The target was an HxlR family DNA-binding transcriptional regulator from Pseudonocardiaceae: METCRKASEAVRFTGTPTAQVINLLSTRWGVLTLEAVLEGGARFNELQRRLAGISHKVLIDTLRSLQRDGFVRGPLTDPRLTEYLLTPVGCELIELIDEIRCWSEDRWGQLRRARDEFDRARA

The starting design was a 63-residue minibinder: MKLTEKEFKKAFFKALKELDELPKGGYSSKAMKKAIEFRKEHKKDYTGTPDELFKEVEKIWNQ

The site centered on a target helix where Pro88 and Cys91 offered nonpolar surface beside the acidic Glu92 and Glu95. The binder met it with Phe13, Leu16 and Lys17 from its first helix and Met32, Ile36 and Arg39 from its second, while Tyr27, in the connecting loop, lay against the target's Arg73, Leu85 and Leu86. All structures and outcomes here were computed, not measured. Every mutation was in the binder, and each mutant was compared with the parent sequence, meaning the best design up to that point.

The first mutant had leucine in place of Ser28, a loop residue with no steady target contact. It scored below the parent sequence. The model could not place it reliably on the target, so the cause was unclear.

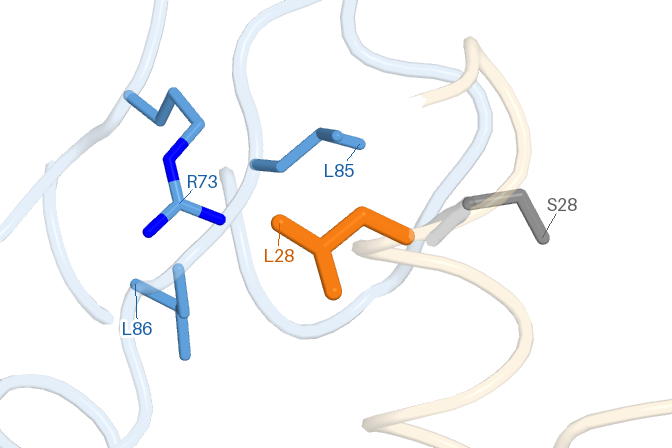
Leucine in place of Ser28, overlaid on the earlier pose near target Arg73, Leu85 and Leu86, with the old side chain gray, the new one orange and target residues blue. Throughout, dashed lines are the polar contacts of just the one model drawn; the discussion ignores those that don't recur across predictions.

The next combined alanine in place of Lys17, leucine in place of Ile36 and tyrosine in place of Arg39. The old residues had touched target Pro88, Cys91 and Glu95, respectively, with Arg39 forming a salt bridge. The set was predicted to be tolerated, without gain, and was not kept. No dependable pose emerged to show whether each mutation was neutral or their effects canceled.

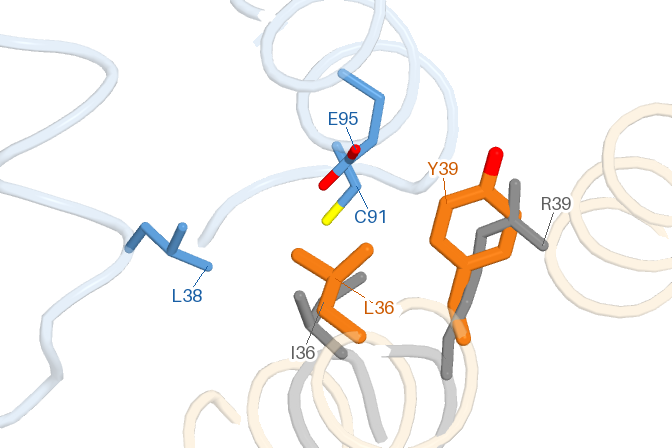
Leucine in place of Ile36 and tyrosine in place of Arg39, with target Leu38, Cys91 and Glu95.

Valine was tried in place of Phe13, whose ring rested on target Cys91, Glu92 and Glu95. The calculation disfavored it. Its contacts were uncertain, but valine was probably too short to cover the same surface, and it generally suits helices less well.

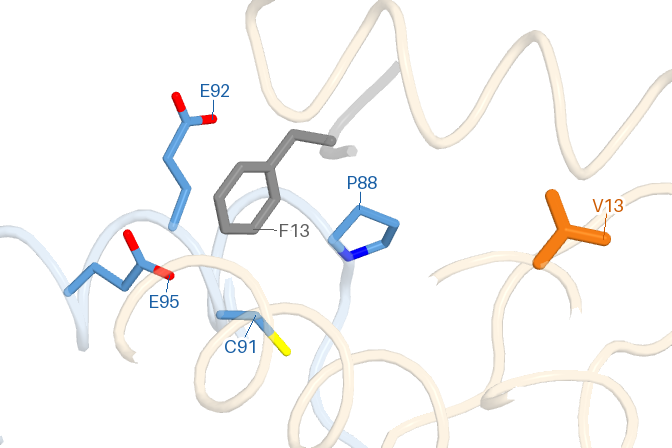
Valine in place of Phe13, overlaid on the earlier pose with target Pro88, Cys91, Glu92 and Glu95.

Glutamate in place of Lys9 reversed a first-helix charge that only grazed target Glu92, Glu95 and Glu99. This was predicted to diminish binding. No reliable pose was found, though repulsion from those glutamates was a plausible cause.

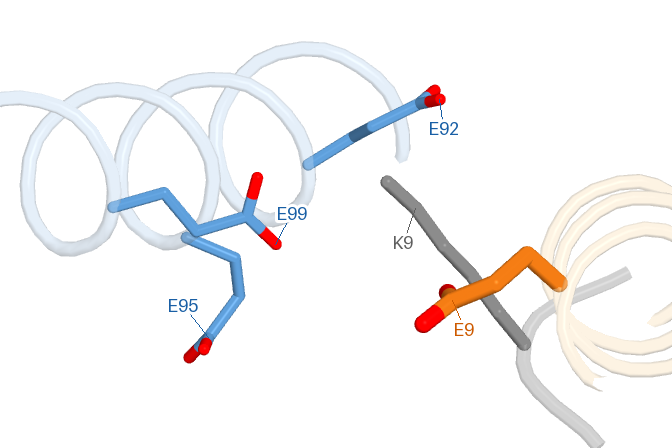
Glutamate in place of Lys9, near target Glu92, Glu95 and Glu99.

Valine in place of Phe13 returned alongside proline in place of Lys33 and glutamine in place of Arg39. Phe13 had covered the target helix, Lys33 had hydrogen-bonded to the backbone of target Glu39, and Arg39 had paired with target Glu95. By the model, this mutant was less likely to bind. Its placement was unresolved, and the lost ring, the lost charge or a proline disrupting the second helix could each have contributed.

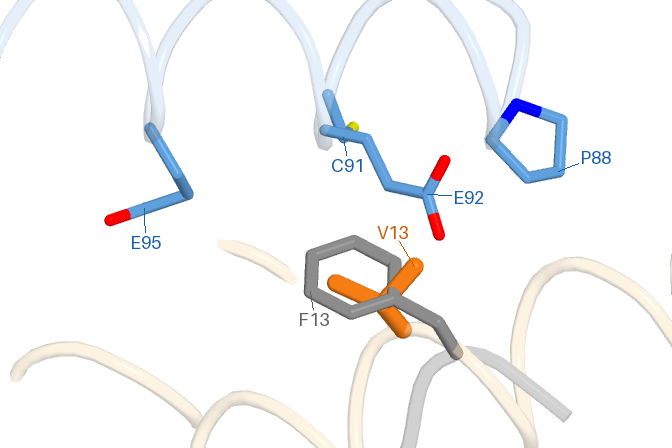
Valine in place of Phe13, with target Pro88, Cys91, Glu92 and Glu95.

Next came tyrosine in place of Ile36, which had touched only Cys91 on the target. The mutant scored above the parent sequence and replaced it. Tyr36 lay across target Leu38, Cys91, Ile94 and Glu95 and hydrogen-bonded to Asp98, while binder Met32 gained contact with target Leu86. The ring apparently reached nonpolar surface that isoleucine had left uncovered, and its hydroxyl suited the acidic rim.

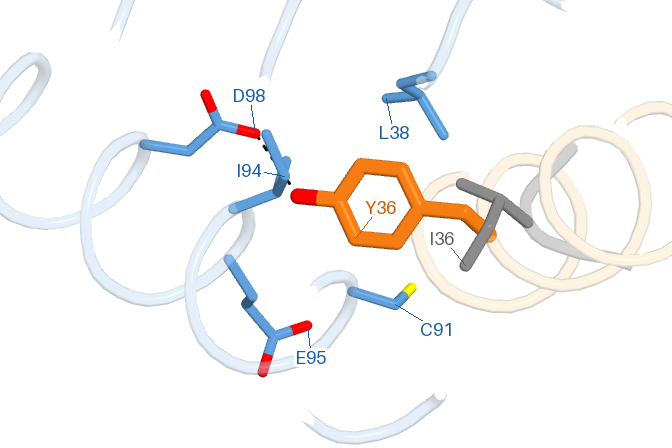
Tyrosine in place of Ile36, with target Leu38, Cys91, Ile94, Glu95 and Asp98.

On that background came aspartate in place of Phe13, methionine in place of Leu16 and tyrosine in place of Lys33. Phe13 had rested on the target helix, Leu16 on its Pro88 and Cys91, and Lys33 had formed a salt bridge with target Glu39. The calculation strongly disfavored the combination and gave no trustworthy pose. Putting aspartate beside the target's glutamates was a likely liability, although the three effects could not be separated.

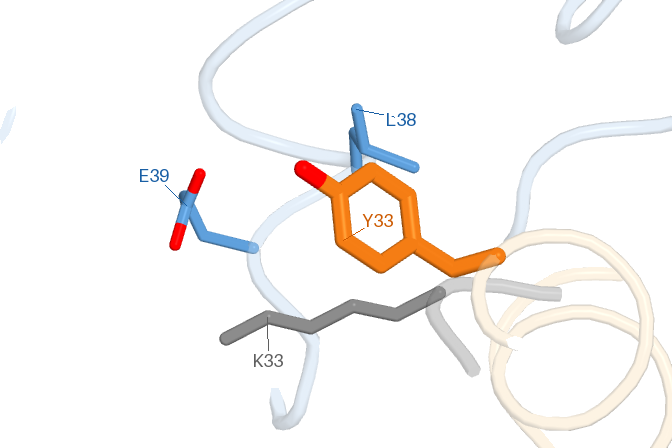
Tyrosine in place of Lys33, overlaid on the earlier pose with target Leu38 and Glu39.

Aspartate was then put in place of Tyr36, which spanned the target from Leu38 to Asp98. This was predicted to be severely damaging. The new contacts could not be established, but a short, negative side chain would presumably give up the ring's packing and repel target Glu95 and Asp98.

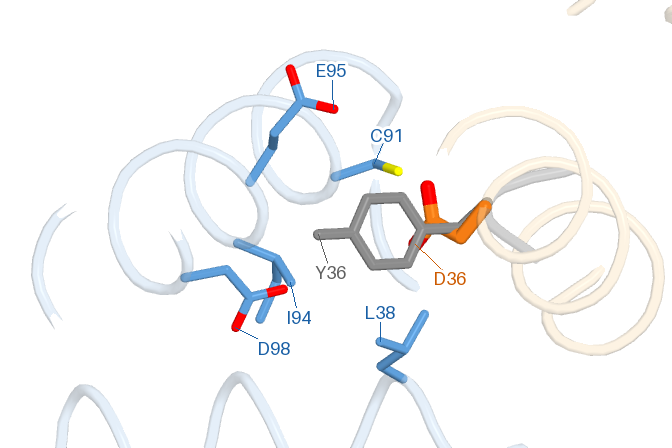
Aspartate in place of Tyr36, overlaid on the earlier pose with target Leu38, Cys91, Ile94, Glu95 and Asp98.

Tyrosine in place of Arg39, the salt-bridge partner of target Glu95, was now tested alone. It was predicted to boost binding greatly and joined Tyr36 in the parent sequence. Tyr39 lay against Glu95 and hydrogen-bonded to it, Tyr36 switched its hydrogen bond from target Asp98 to Glu95, and binder Lys43 supplied a new salt bridge. The gain probably came from enclosing that glutamate while still balancing its charge. The same mutation had brought no net gain alongside Ala17 and Leu36, so it may have needed Tyr36 or been masked by those companions.

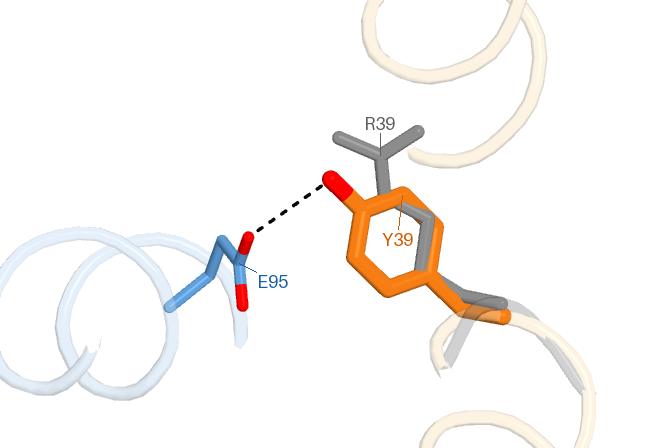
Tyrosine in place of Arg39, with target Glu95.

Another mutant carried tryptophan in place of Met32, which nestled against target Leu86 and Cys91. It scored far below the parent sequence. Trp32 touched target Leu86, Thr87, Pro88 and Cys91 and hydrogen-bonded to the Leu86 backbone, but binder Leu16 lost its contact with Pro88. The bulky ring may have crowded the first helix, a cost that its added contacts would not reveal.

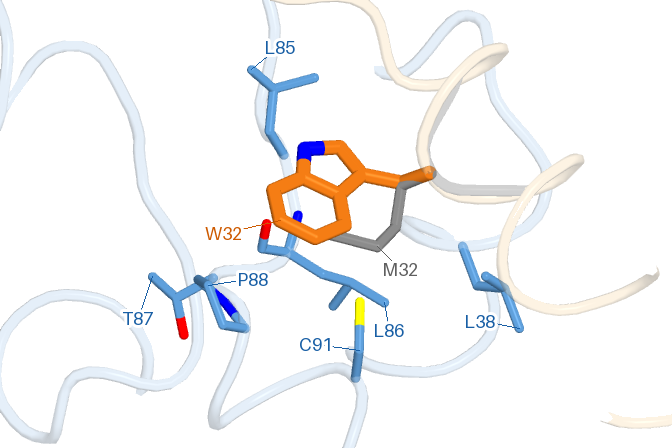
Tryptophan in place of Met32, with target Leu86, Thr87, Pro88 and Cys91.

Three loop mutations came together: serine in place of Thr4, arginine in place of Gly26 and tryptophan in place of Tyr27. Only Tyr27 had held the target steadily, resting on Leu85 and hydrogen-bonding to Arg73 and the Leu86 backbone. The calculation favored this mutant, and all three were carried forward. Arg26 lay along target Arg73 and Leu85 and formed a salt bridge with Asp78, despite the nearby positive charges of Arg73 and Arg80. Trp27 merely brushed the target and Ser4 made no lasting contact, so Arg26 seemed the likeliest contributor, though it was never tested alone.

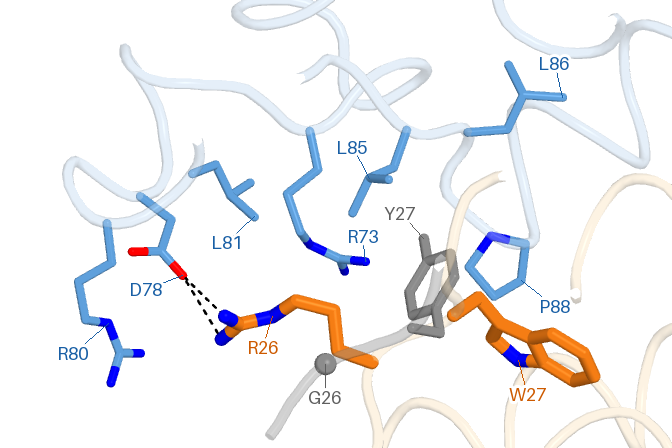
Arginine in place of Gly26 and tryptophan in place of Tyr27, with target Arg73, Asp78, Arg80 and Leu85.

The following mutant had leucine in place of Lys17, tyrosine in place of Trp27 and lysine in place of Glu41. Lys17 had touched target Pro88 and paired with Glu92, Trp27 had skimmed target Leu85 and Pro88, and Glu41, in the second helix, had no steady target partner. It scored about level with the parent sequence, which was retained. Leu17 still met Pro88 and Tyr27 settled on Leu85, which Arg26 released. The salt bridge at position 17 therefore looked dispensable, unless the other mutations compensated.

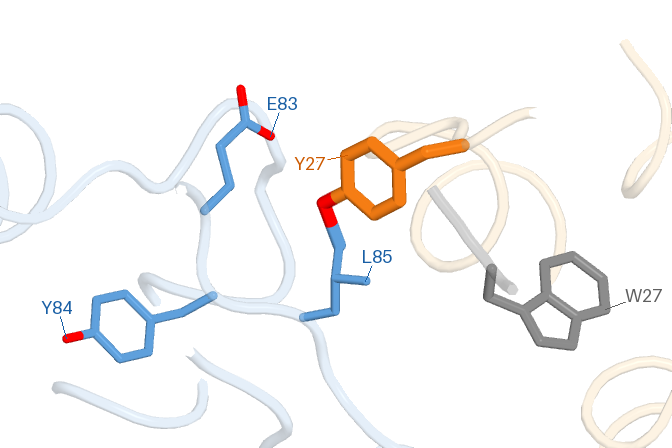
Tyrosine in place of Trp27, with the old binder overlaid on the new pose near target Glu83, Tyr84 and Leu85.

Tyrosine in place of Ser29 enlarged a second-helix residue that lightly touched target Gly40, Glu83 and Leu85. The model judged this mutant less likely to bind. Tyr29 pressed against target Gly40 and Ala42, and these contacts did not explain the decline.

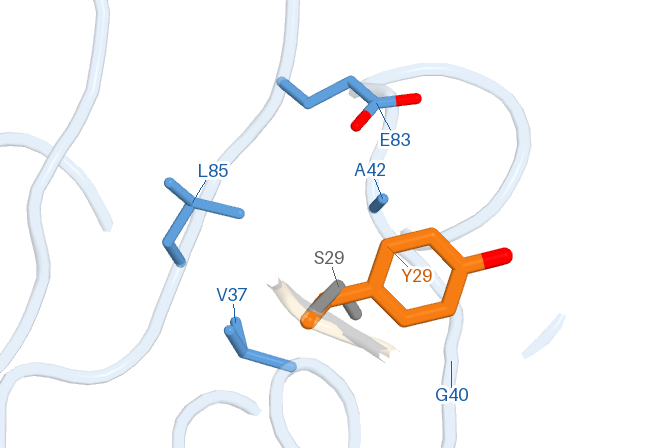
Tyrosine in place of Ser29, with target Gly40, Ala42, Glu83 and Leu85.

Tyrosine in place of Trp27, which had glanced off target Leu85 and Pro88, was also tried by itself. Predicted binding was essentially unchanged, and the parent sequence kept tryptophan. Tyr27 rested on Leu85, while Arg26 lost both that contact and its salt bridge with target Asp78. This suggested that neither tryptophan nor that salt bridge was essential to the earlier gain.

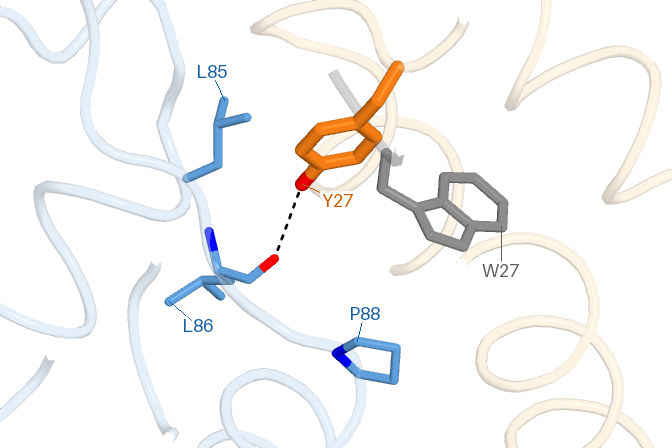
Tyrosine in place of Trp27, with target Leu85, Leu86 and Pro88.

Glutamate in place of Asp51 lengthened a third-helix residue that had no stable target contact. It was predicted to diminish binding sharply. Glu51 just reached target Pro88, while the binder's Lys33 and Lys40 lost salt bridges with target Glu39 and Asp98, and its Arg26 left target Leu85. The binder may have shifted as a whole, though why so small a mutation should move it was unclear.

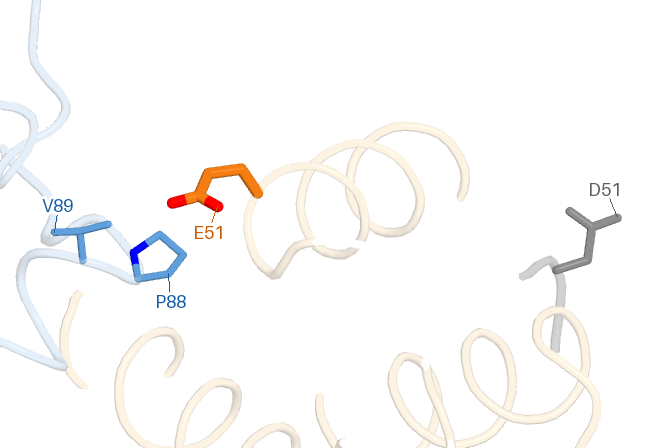
Glutamate in place of Asp51, with the old binder overlaid on the new pose near target Pro88 and Val89.

Aspartate was tried in place of Ser29, the small residue bordering target Gly40, Glu83 and Leu85. This mutant was far less likely to bind, by the model, and had no well-defined pose. Repulsion from Glu83 may have contributed, and since tyrosine was also disfavored, the position perhaps needed something both small and neutral.

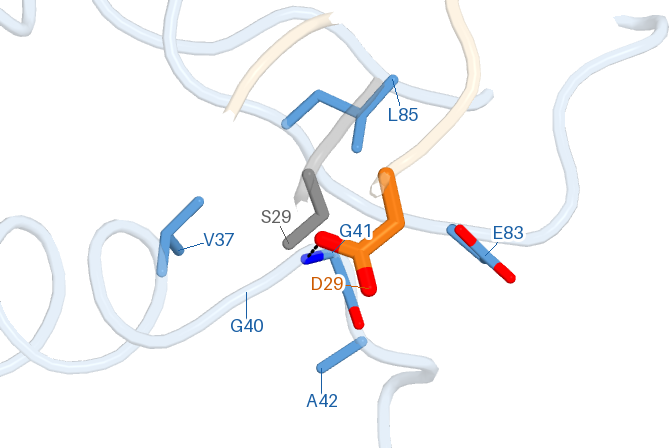
Aspartate in place of Ser29, with target Gly40, Gly41, Ala42, Glu83 and Leu85.

The best design carried Ser4, Arg26, Trp27, Tyr36 and Tyr39, scored far above the start and had a confidently predicted interface: MKLSEKEFKKAFFKALKELDELPKGRWSSKAMKKAYEFYKEHKKDYTGTPDELFKEVEKIWNQ

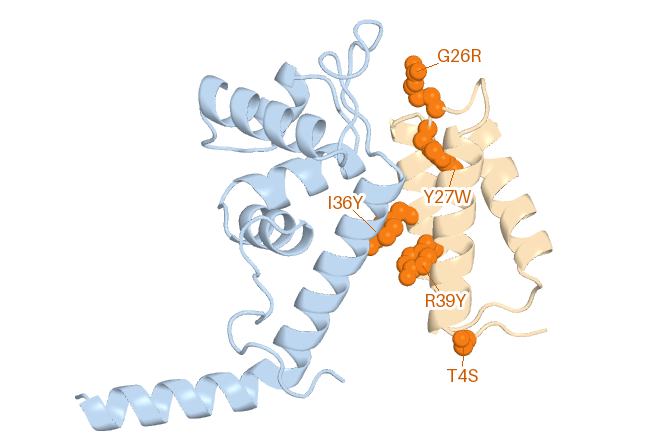
The final complex, with the target pale blue, the binder pale orange and the side chains that differ from the start as orange spheres.

Overall, the predictions favored a binder that covered the target's nonpolar patch around Pro88 and Cys91 with Phe13, Leu16 and a flexible Met32, and that enclosed target Glu95 with tyrosines at 36 and 39. Around this core, binder lysines 9, 17, 33, 40 and 43 met the target's acidic residues, although Lys17 appeared replaceable, and binder Asp20 paired with target Arg73. In the binder's loop, arginine at 26 was probably helpful, and either tyrosine or tryptophan served at 27. The predictions argued against shrinking Phe13, placing acids at 9, 29 or 36, adding bulk at 28, 29 or 32, and lengthening Asp51.